User: The target is a DUF3471 domain-containing protein from the PVC group: MTAREFRNVFAAEPFRRFTIHLADGRQVPVMQQEFAMLSPSGRSLIVYQEDDSFQVIDLMLATSVEVNGRRGKKPSRMQGD

The starting antibody Fv, numbered sequentially along its heavy (HC) and light (LC) chains: VH: EVQLVQSGAEVKKPGESLKISCKGSGYNFERFPMGWVRQMPGKGLEWMGIILPFVNVPRYSPSFQGQVTISADKSISTAYLQWSSLKASDTAMYYCARVGMRNAGKDFWGQGTLVTVSS VL: DIQMTQSPSSLSASVGDRVTITCRASQSIGSFFNWYQQKPGKAPKLLIYAASKLQSGVPSRFSGSGSGTDFTLTISSLQPEDFATYYCQQRRDHIYTFGQGTKVEVK

Predicted starting complex, target first:
Amino acid sequence: MTAREFRNVFAAEPFRRFTIHLADGRQVPVMQQEFAMLSPSGRSLIVYQEDDSFQVIDLMLATSVEVNGRRGKKPSRMQGD
Amino acid sequence: EVQLVQSGAEVKKPGESLKISCKGSGYNFERFPMGWVRQMPGKGLEWMGIILPFVNVPRYSPSFQGQVTISADKSISTAYLQWSSLKASDTAMYYCARVGMRNAGKDFWGQGTLVTVSS
Amino acid sequence: DIQMTQSPSSLSASVGDRVTITCRASQSIGSFFNWYQQKPGKAPKLLIYAASKLQSGVPSRFSGSGSGTDFTLTISSLQPEDFATYYCQQRRDHIYTFGQGTKVEVK
């Protein structure tokens, strides 16, 4: 997915929580806007972990973004592509 | 155990350059953000900025943007704070701190580096 | 950026007193908020994180409350080792602004 497409989801007002589905099958939830940061180039997402460490996600490896807004009760996407 | 060991005290003249260091051990250095804090003599704590060592990406408080350079060398588990041209007003204690963006209470502080800039 | 206004700037207290220090954020920061203690010549020490959570090894006489914009640190019964300067800090926006500090002095 493109950096522009991802930025639109990440910077949405109001923020809606989302899950990134990676090509290797991992799922990376972002429950609040403060728990992640785009790299300056927009090629990577830094995701902050509950133990205060962080991981770096290469957005070229992201296959989809699943948005879990307050309005939707639809099931989360169970796996990436 | 987590340790942050900062470089020793510095006495400098205005206009000189300086690079001070903070070496982390006892944890995965590159996976935790590192912050820098200034405390001028008799004054409060000032947040200067943060670095994410794995990607070497700094973010500065507005008053420090363009005034200092924050960097890291993950291969030697070390963060840096650097001035290209010191001013007398840079005289202060400088702390590094391992901090977390999820605020999970995993903060650790270095012992501080005293920088004195006088003619 | 987010400004933190801490009150009072200083106070005098006796051992056994209940001490209350407040901090106000210029905008809502939820619970992304910490309290620190600093003694002369020492690095700051984390007391309270996430507004109300007590750091390991910190005595239970320390407590924090609040969310959003208004936060309070309480020392239920001041001890001799509690004379120090206390700082609040917001943690919401990657620019972790401190309050100006509150010096707690012996009366």
């Amino acid at each position: 997915m493109t950096a522009r497409e991802f930025r639109n989801v990440f910077a949405a007002e109001p923020f809606r929580r989302f899950t990134i589905h990676l090509a290797d099958g991992r799922q990376v939830p972002v429950m609040q806007q403060e728990f992640a940061m785009l790299s300056p180039s927009g090629r990577s997402l830094i995701v902050y972990q509950e133990d205060d460490s962080f991981q770096v996600i290469d957005l070229m490896l992201a296959t989809s973004v699943e948005v879990n807004g307050r309005r939707g009760k639809k099931p989360s996407r169970m796996q990436g592509d | 155990e987590v340790q942050l060991v900062q470089s020793g005290a510095e006495v400098k003249k205005p206009g000189e350059s300086l690079k001070i260091s903070c070496k982390g051990s006892g944890y995965n250095f590159e996976r935790f953000p590192m912050g820098w804090v200034r405390q001028m003599p008799g004054k409060g704590l000032e947040w200067m900025g943060i670095i994410l060592p794995f990607v070497n990406v700094p973010r500065y408080s507005p008053s420090f943007q363009g005034q200092v350079t924050i960097s890291a060398d993950k291969s030697i588990s070390t963060a840096y704070l650097q001035w290209s041209s010191l001013k007398a007003s840079d005289t202060a204690m400088y702390y590094c701190a391992r901090v977390g963006m999820r605020n999970a209470g995993k903060d650790f502080w270095g012992q501080g580096t005293l920088v004195t800039v006088s003619s | 950026d987010i400004q933190m206004t801490q009150s009072p700037s200083s106070l005098s207290a006796s051992v056994g007193d209940r001490v209350t220090i407040t901090c106000r954020a210029s905008q809502s920061i939820g619970s992304f908020f910490n309290w620190y203690q600093q003694k002369p010549g020492k690095a700051p020490k984390l007391l309270i994180y996430a507004a109300s959570k007590l750091q390991s090894g910190v005595p239970s006489r320390f407590s924090g409350s609040g969310s959003g914009t208004d936060f309070t640190l309480t020392i239920s019964s001041l001890q001799p080792e509690d004379f120090a300067t206390y700082y609040c800090q917001q943690r919401r926006d990657h620019i972790y602004t401190f309050g100006q500090g509150t010096k707690v002095e012996v009366k």

Reply: All structures and binding changes here are computed predictions of each variant's interface, not measurements.

User: How's binding affected by HC M101G with LC R92K?

Reply: Negatively, the predictions say. In the template, the best design so far, HC Met101 in CDR-H3 rests on target Tyr48, and LC Arg92 in CDR-L3 forms a salt bridge with target Glu34. The variant has no reliable pose, so its contacts are unknown.

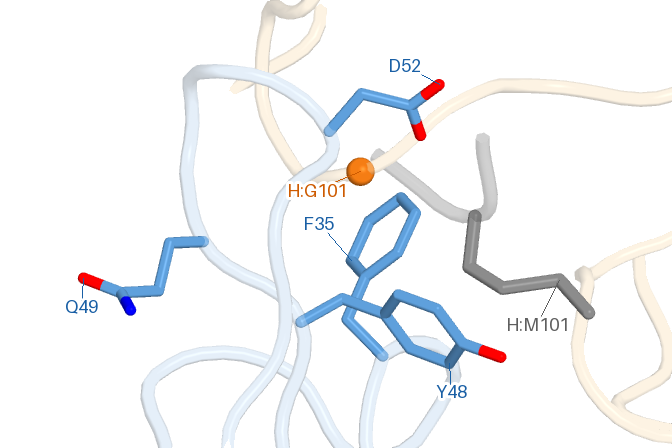
HC M101G by target Phe35, Tyr48, Gln49 and Asp52, with the old side chain gray, the new orange and the target blue. These views use one predicted model apiece and draw its polar contacts as dashes; some don't hold up in repeat predictions, and the text doesn't count them.

User: Would HC M101G alone loosen the grip?

Reply: Yes, the predicted grip loosens, again without a dependable pose. Glycine gives up the side chain against target Tyr48 and frees the backbone, either of which may unsettle this template's loop.

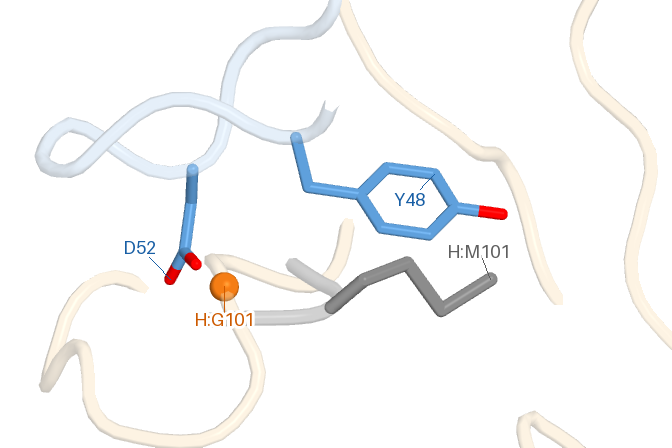
HC M101G laid onto the template's pose, near target Tyr48 and Asp52.

User: Does HC K106Y with LC R92K gain or lose affinity?

Reply: It loses predicted affinity. HC Lys106 in CDR-H3 lies against target Asp52, and tyrosine removes a positive charge beside that acid. With two changes and no trustworthy pose, the cause stays open.

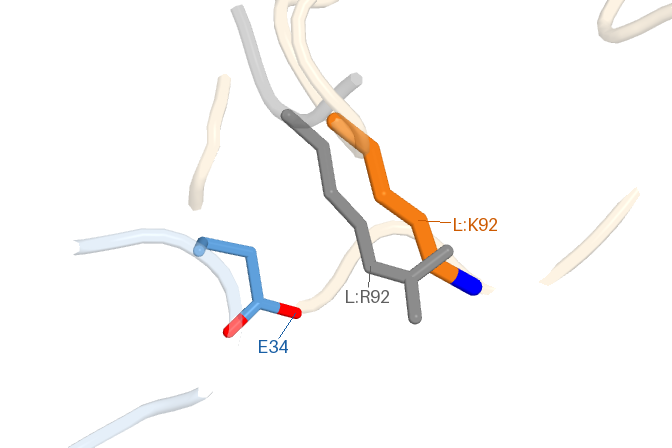
LC R92K laid onto the template's pose, near target Glu34.

User: Does HC G105S with LC R92K improve binding?

Reply: No, predicted binding stays about the same. HC Gly105 grazes target Asp52, while serine makes no lasting contact. LC Lys92 touches target Glu34 without the salt bridge. The pose shifts, and HC residues 102 to 104 lose their backbone hydrogen bonds to target Asp52. A new salt bridge from HC Lys106 to that acid, plus packing on target Met37 and Tyr48, may compensate. The template stays.

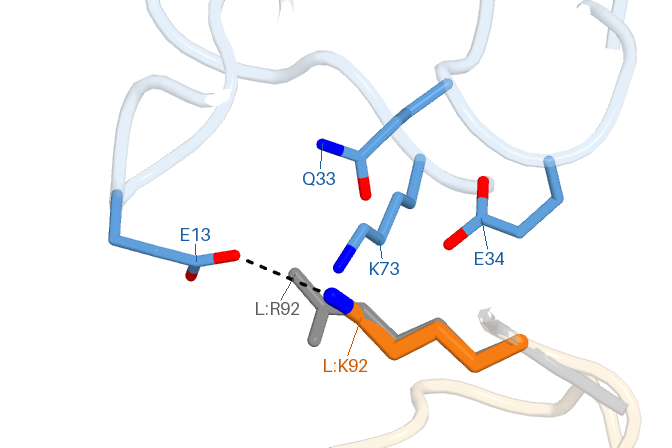
LC R92K near target Gln33 and Glu34, with the old binder laid onto the new pose.

User: What does HC V99L do to binding?

Reply: Little, as modelled. The CDR-H3 valine only brushes target Asp52, and leucine has no consistent partner. Packing elsewhere on target Met37 and Tyr48 appears, but HC Arg102 loses its salt bridge to target Glu50 and HC Ala104 its hydrogen bond to target Asp52. The change isn't kept.

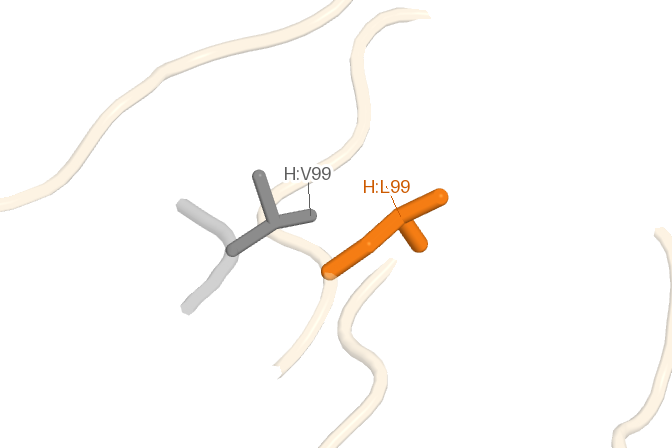
HC V99L, with no target residue close enough to draw.

User: Would HC K106S cost any grip?

Reply: Yes, the computed grip weakens, and no convincing pose emerges. Serine, like tyrosine earlier, lacks lysine's charge, so this template may benefit from a cation beside target Asp52.

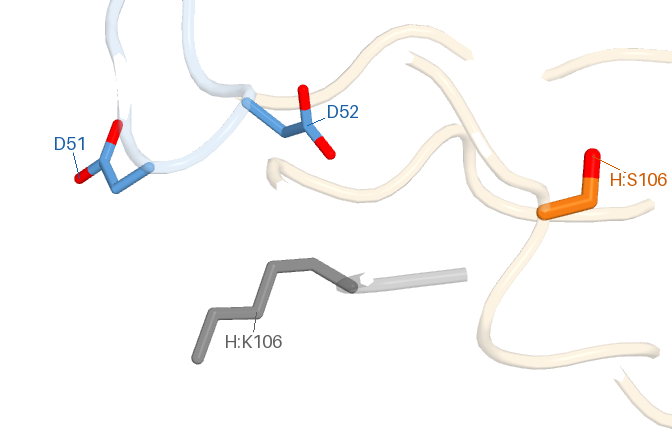
HC K106S laid onto the template's pose, near target Asp51 and Asp52.

User: Does HC F32Y/F54E gain or lose affinity?

Reply: It gains predicted affinity and becomes the template. HC Tyr32 in CDR-H1 sits on target Asp52 and Ser53, as phenylalanine did, and its hydroxyl may suit that polar patch. HC Glu54 in CDR-H2 still touches target Phe54, and HC Arg59 now reaches target Met37. These similar contacts don't reveal which change helps.

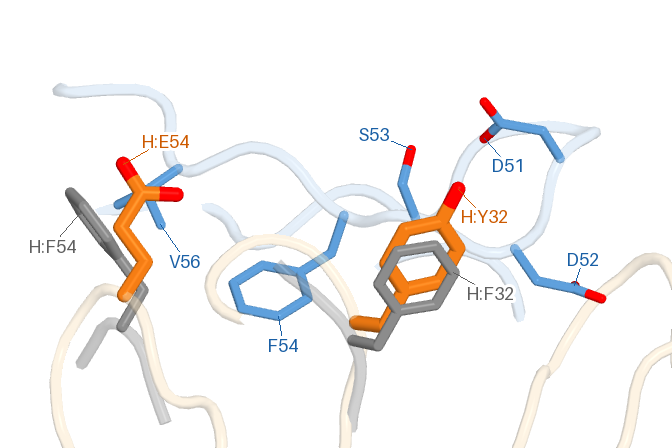
HC F32Y/F54E beside target Asp52, Ser53, Phe54 and Val56.

User: Does HC M101S make it bind better?

Reply: No, it is predicted to bind worse. Serine keeps the backbone hydrogen bond that methionine now makes to target Asp52 and adds another, but leaves target Tyr48. HC Arg102 also loses hold of target Tyr48 and Gln49, which the new bond apparently can't offset.

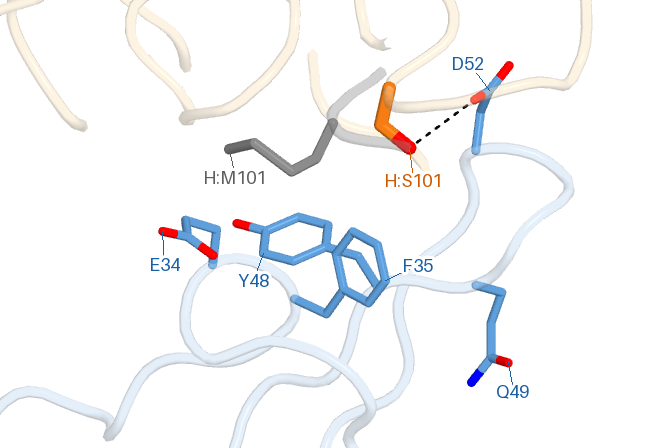
HC M101S among target Glu34, Phe35, Tyr48, Gln49 and Asp52.

User: How's binding affected by HC R31Y/R102K?

Reply: Negatively in the prediction, with no reliable pose. In the template, HC Arg31 in CDR-H1 pairs backbone to backbone with target Phe54. HC Arg102 spans target Phe35, Tyr48, Gln49 and Glu50 and hydrogen-bonds to the Tyr48 backbone. Lysine lacks arginine's flat, multi-donor tip, a plausible cause, though neither change is isolated.

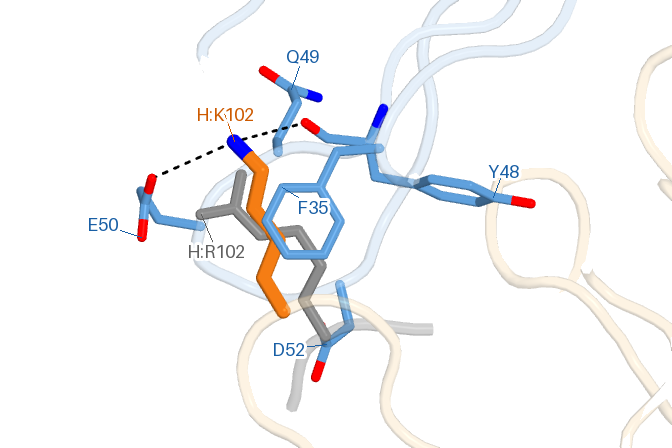
HC R102K near target Phe35, Tyr48, Gln49, Glu50 and Asp52.

User: Would HC L52F loosen the grip?

Reply: No, the predicted grip tightens, making this the new template. The CDR-H2 leucine touches target Ile46 and Phe54; phenylalanine keeps both and extends to target Met37 and Tyr48. The larger ring seems to fill this hydrophobic face of the target's strands better. HC Met101 also picks up target Glu34.

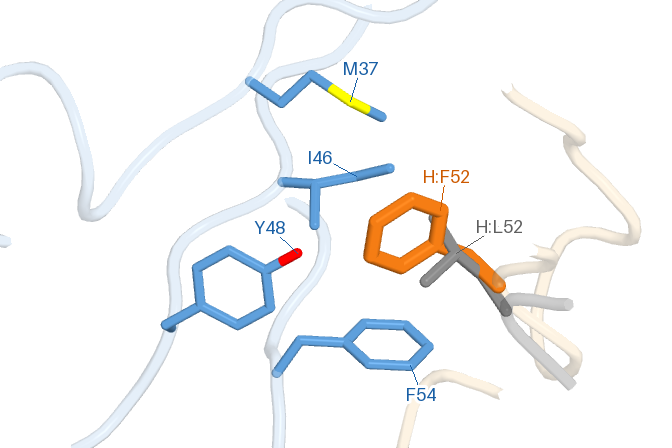
HC L52F against target Met37, Ile46, Tyr48 and Phe54.

User: Does affinity rise or fall with HC R59W?

Reply: It falls, by prediction. The CDR-H2 arginine touches target Met37, while tryptophan also covers target Leu38, Ser39 and Pro40. That wider contact doesn't explain the loss, though the missing charge or added bulk might.

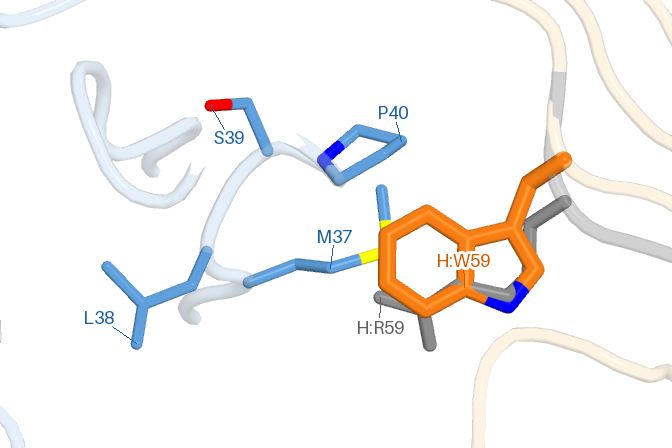
HC R59W alongside target Met37, Leu38, Ser39 and Pro40.

User: Does HC I50F/R102L improve binding?

Reply: No, modelled binding is worse. HC position 50 only skims target Tyr48 with either side chain. HC Leu102 retains target Phe35, Glu50 and Asp52 but loses Tyr48 and Gln49. Leucine's side chain can't donate hydrogen bonds, making it the likelier culprit. Meanwhile, LC His94 gains a bond to target Glu34's backbone as LC Phe32 leaves that residue.

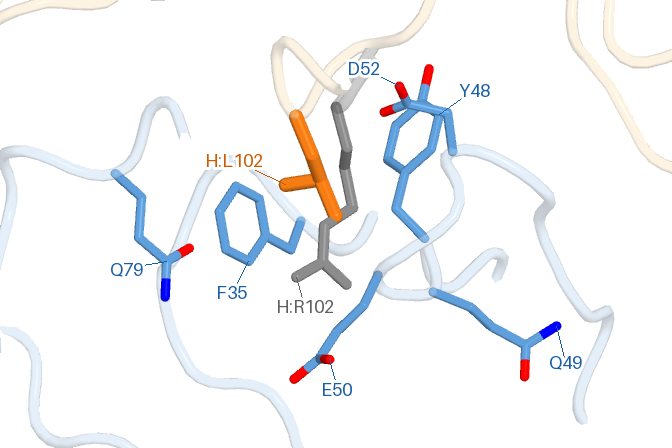
HC R102L near target Phe35, Tyr48, Gln49, Glu50 and Asp52.

User: How does HC V57L/M101G affect binding?

Reply: Positively, the predictions say, and both changes enter the template. HC Leu57 in CDR-H2 rests on target Pro40, as valine did. HC Gly101 only grazes target Glu34, Tyr48 and Asp52, which methionine engaged, and HC Pro33 leaves Tyr48. The contacts don't account for the gain. Glycine hurt earlier, so perhaps HC Phe52 now covers target Tyr48 well enough to spare the methionine, or the leucine outweighs its loss.

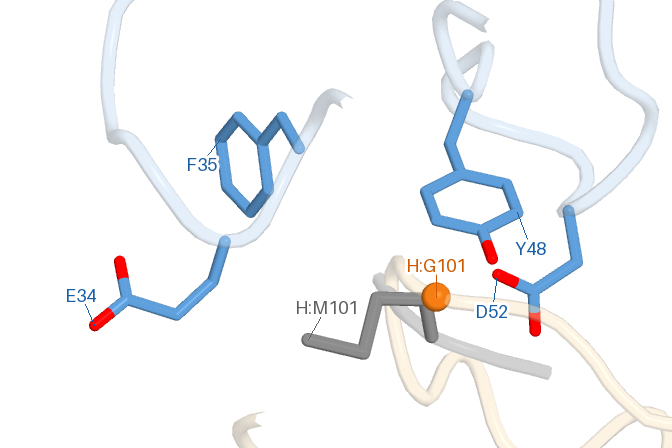
HC M101G near target Glu34, Phe35, Tyr48 and Asp52.

User: Would HC E30D with LC F32L lose grip?

Reply: No, the expected grip is about the same, and the template stands. Either acid at HC position 30 hardly meets target Phe54. In CDR-L1, LC Leu32 keeps target Glu34 but loses the ring's contact with Phe35, while HC Leu57 gains target Ser39.

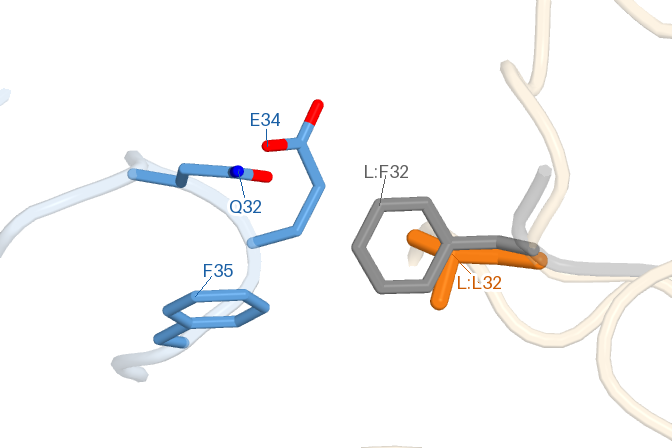
LC F32L beside target Gln32, Glu34 and Phe35.

User: Does HC A104E gain or lose affinity?

Reply: It loses a great deal of predicted affinity. The CDR-H3 alanine sits against target Asp52 and hydrogen-bonds to it through the backbone. Glutamate holds no stable contact, the pose shifts, and HC Arg102 lets go of target Tyr48 and Gln49. A larger, negative side chain probably crowds and repels the aspartate.

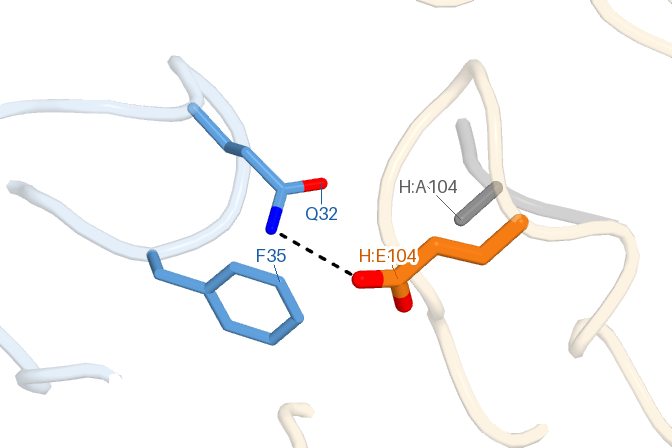
HC A104E near target Gln32 and Phe35, with the old binder laid onto the new pose.

User: Does HC F52L/E54H bind better?

Reply: No, it is predicted to bind far worse, with no credible pose. It removes the ring covering target Met37, Ile46, Tyr48 and Phe54, and also the acid next to target Phe54. This step can't separate their effects.

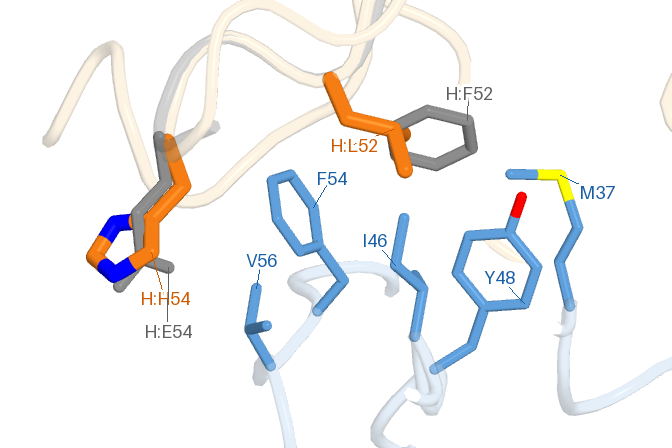
HC F52L/E54H laid onto the template's pose, near target Met37, Ile46, Tyr48, Phe54 and Val56.

User: How's binding affected by HC F52L alone?

Reply: Very negatively, as computed. Leucine keeps target Ile46 and Phe54 but loses Met37 and Tyr48. HC Arg102 trades its bond to target Tyr48's backbone for one to Glu34's and leaves Gln49 and Glu50. New packing by HC Pro33 and Ala104 doesn't rescue it. With HC Met101 gone, the interface may depend even more on the ring.

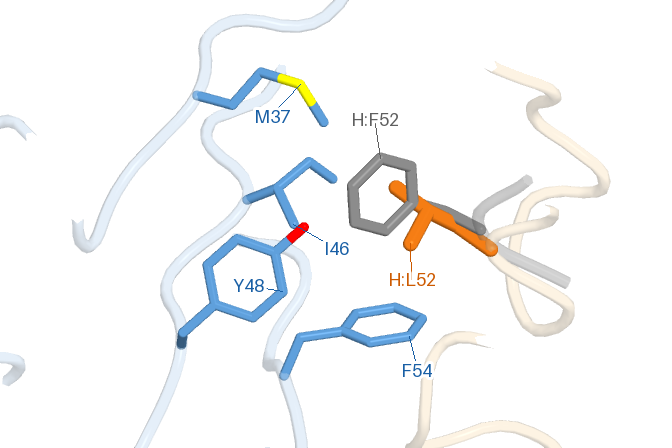
HC F52L against target Met37, Ile46, Tyr48 and Phe54.

User: Would HC R31S/R102L loosen the grip?

Reply: Yes, the predicted grip loosens greatly. HC Ser31 preserves the backbone pairing with target Phe54. HC Leu102 touches only target Glu34 and Phe35, and HC residues 102 to 104 all lose their hydrogen bonds to target Asp52. That points to the loss of HC Arg102, although it is never changed alone.

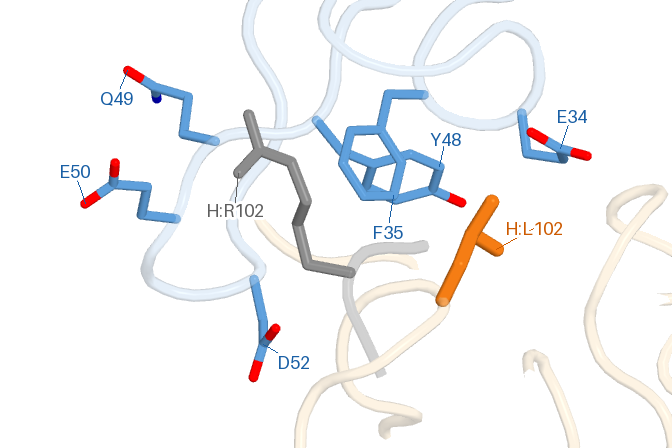
HC R102L near target Glu34, Phe35, Tyr48, Gln49, Glu50 and Asp52.

User: Which design is best overall?

Reply: The one carrying HC F32Y/L52F/F54E/V57L/M101G: VH: EVQLVQSGAEVKKPGESLKISCKGSGYNFERYPMGWVRQMPGKGLEWMGIIFPEVNLPRYSPSFQGQVTISADKSISTAYLQWSSLKASDTAMYYCARVGGRNAGKDFWGQGTLVTVSS VL: DIQMTQSPSSLSASVGDRVTITCRASQSIGSFFNWYQQKPGKAPKLLIYAASKLQSGVPSRFSGSGSGTDFTLTISSLQPEDFATYYCQQRRDHIYTFGQGTKVEVK

It is predicted to bind far better than the start, with moderate confidence in the modelled interface.

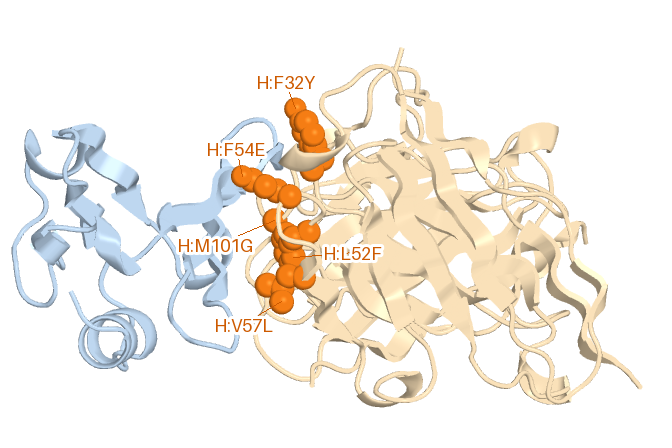
The final complex, with the target pale blue, the binder pale orange and the changed side chains as orange spheres.

User: What does this target want from a binder?

Reply: Most clearly, the predictions favor an aromatic ring at HC 52, covering target Met37, Ile46, Tyr48 and Phe54. They also favor arginine at HC 102, reaching target Phe35 and Tyr48 through Glu50, and a small, uncharged residue at HC 104, so the CDR-H3 backbone can hydrogen-bond to target Asp52.

Around that core, the HC Arg31 backbone pairs with target Phe54, LC Arg92 bridges to target Glu34, and LC His94 hydrogen-bonds to target Ala36 and Tyr48. HC Tyr32, Glu54, Leu57 and Gly101 are supported only as pairs of changes, and the glycine hurts in the starting design.

The predictions argue against an acid at HC 104, leucine at HC 52, tryptophan at HC 59, serine at HC 101 or 106, and probably any shorter replacement for HC Arg102.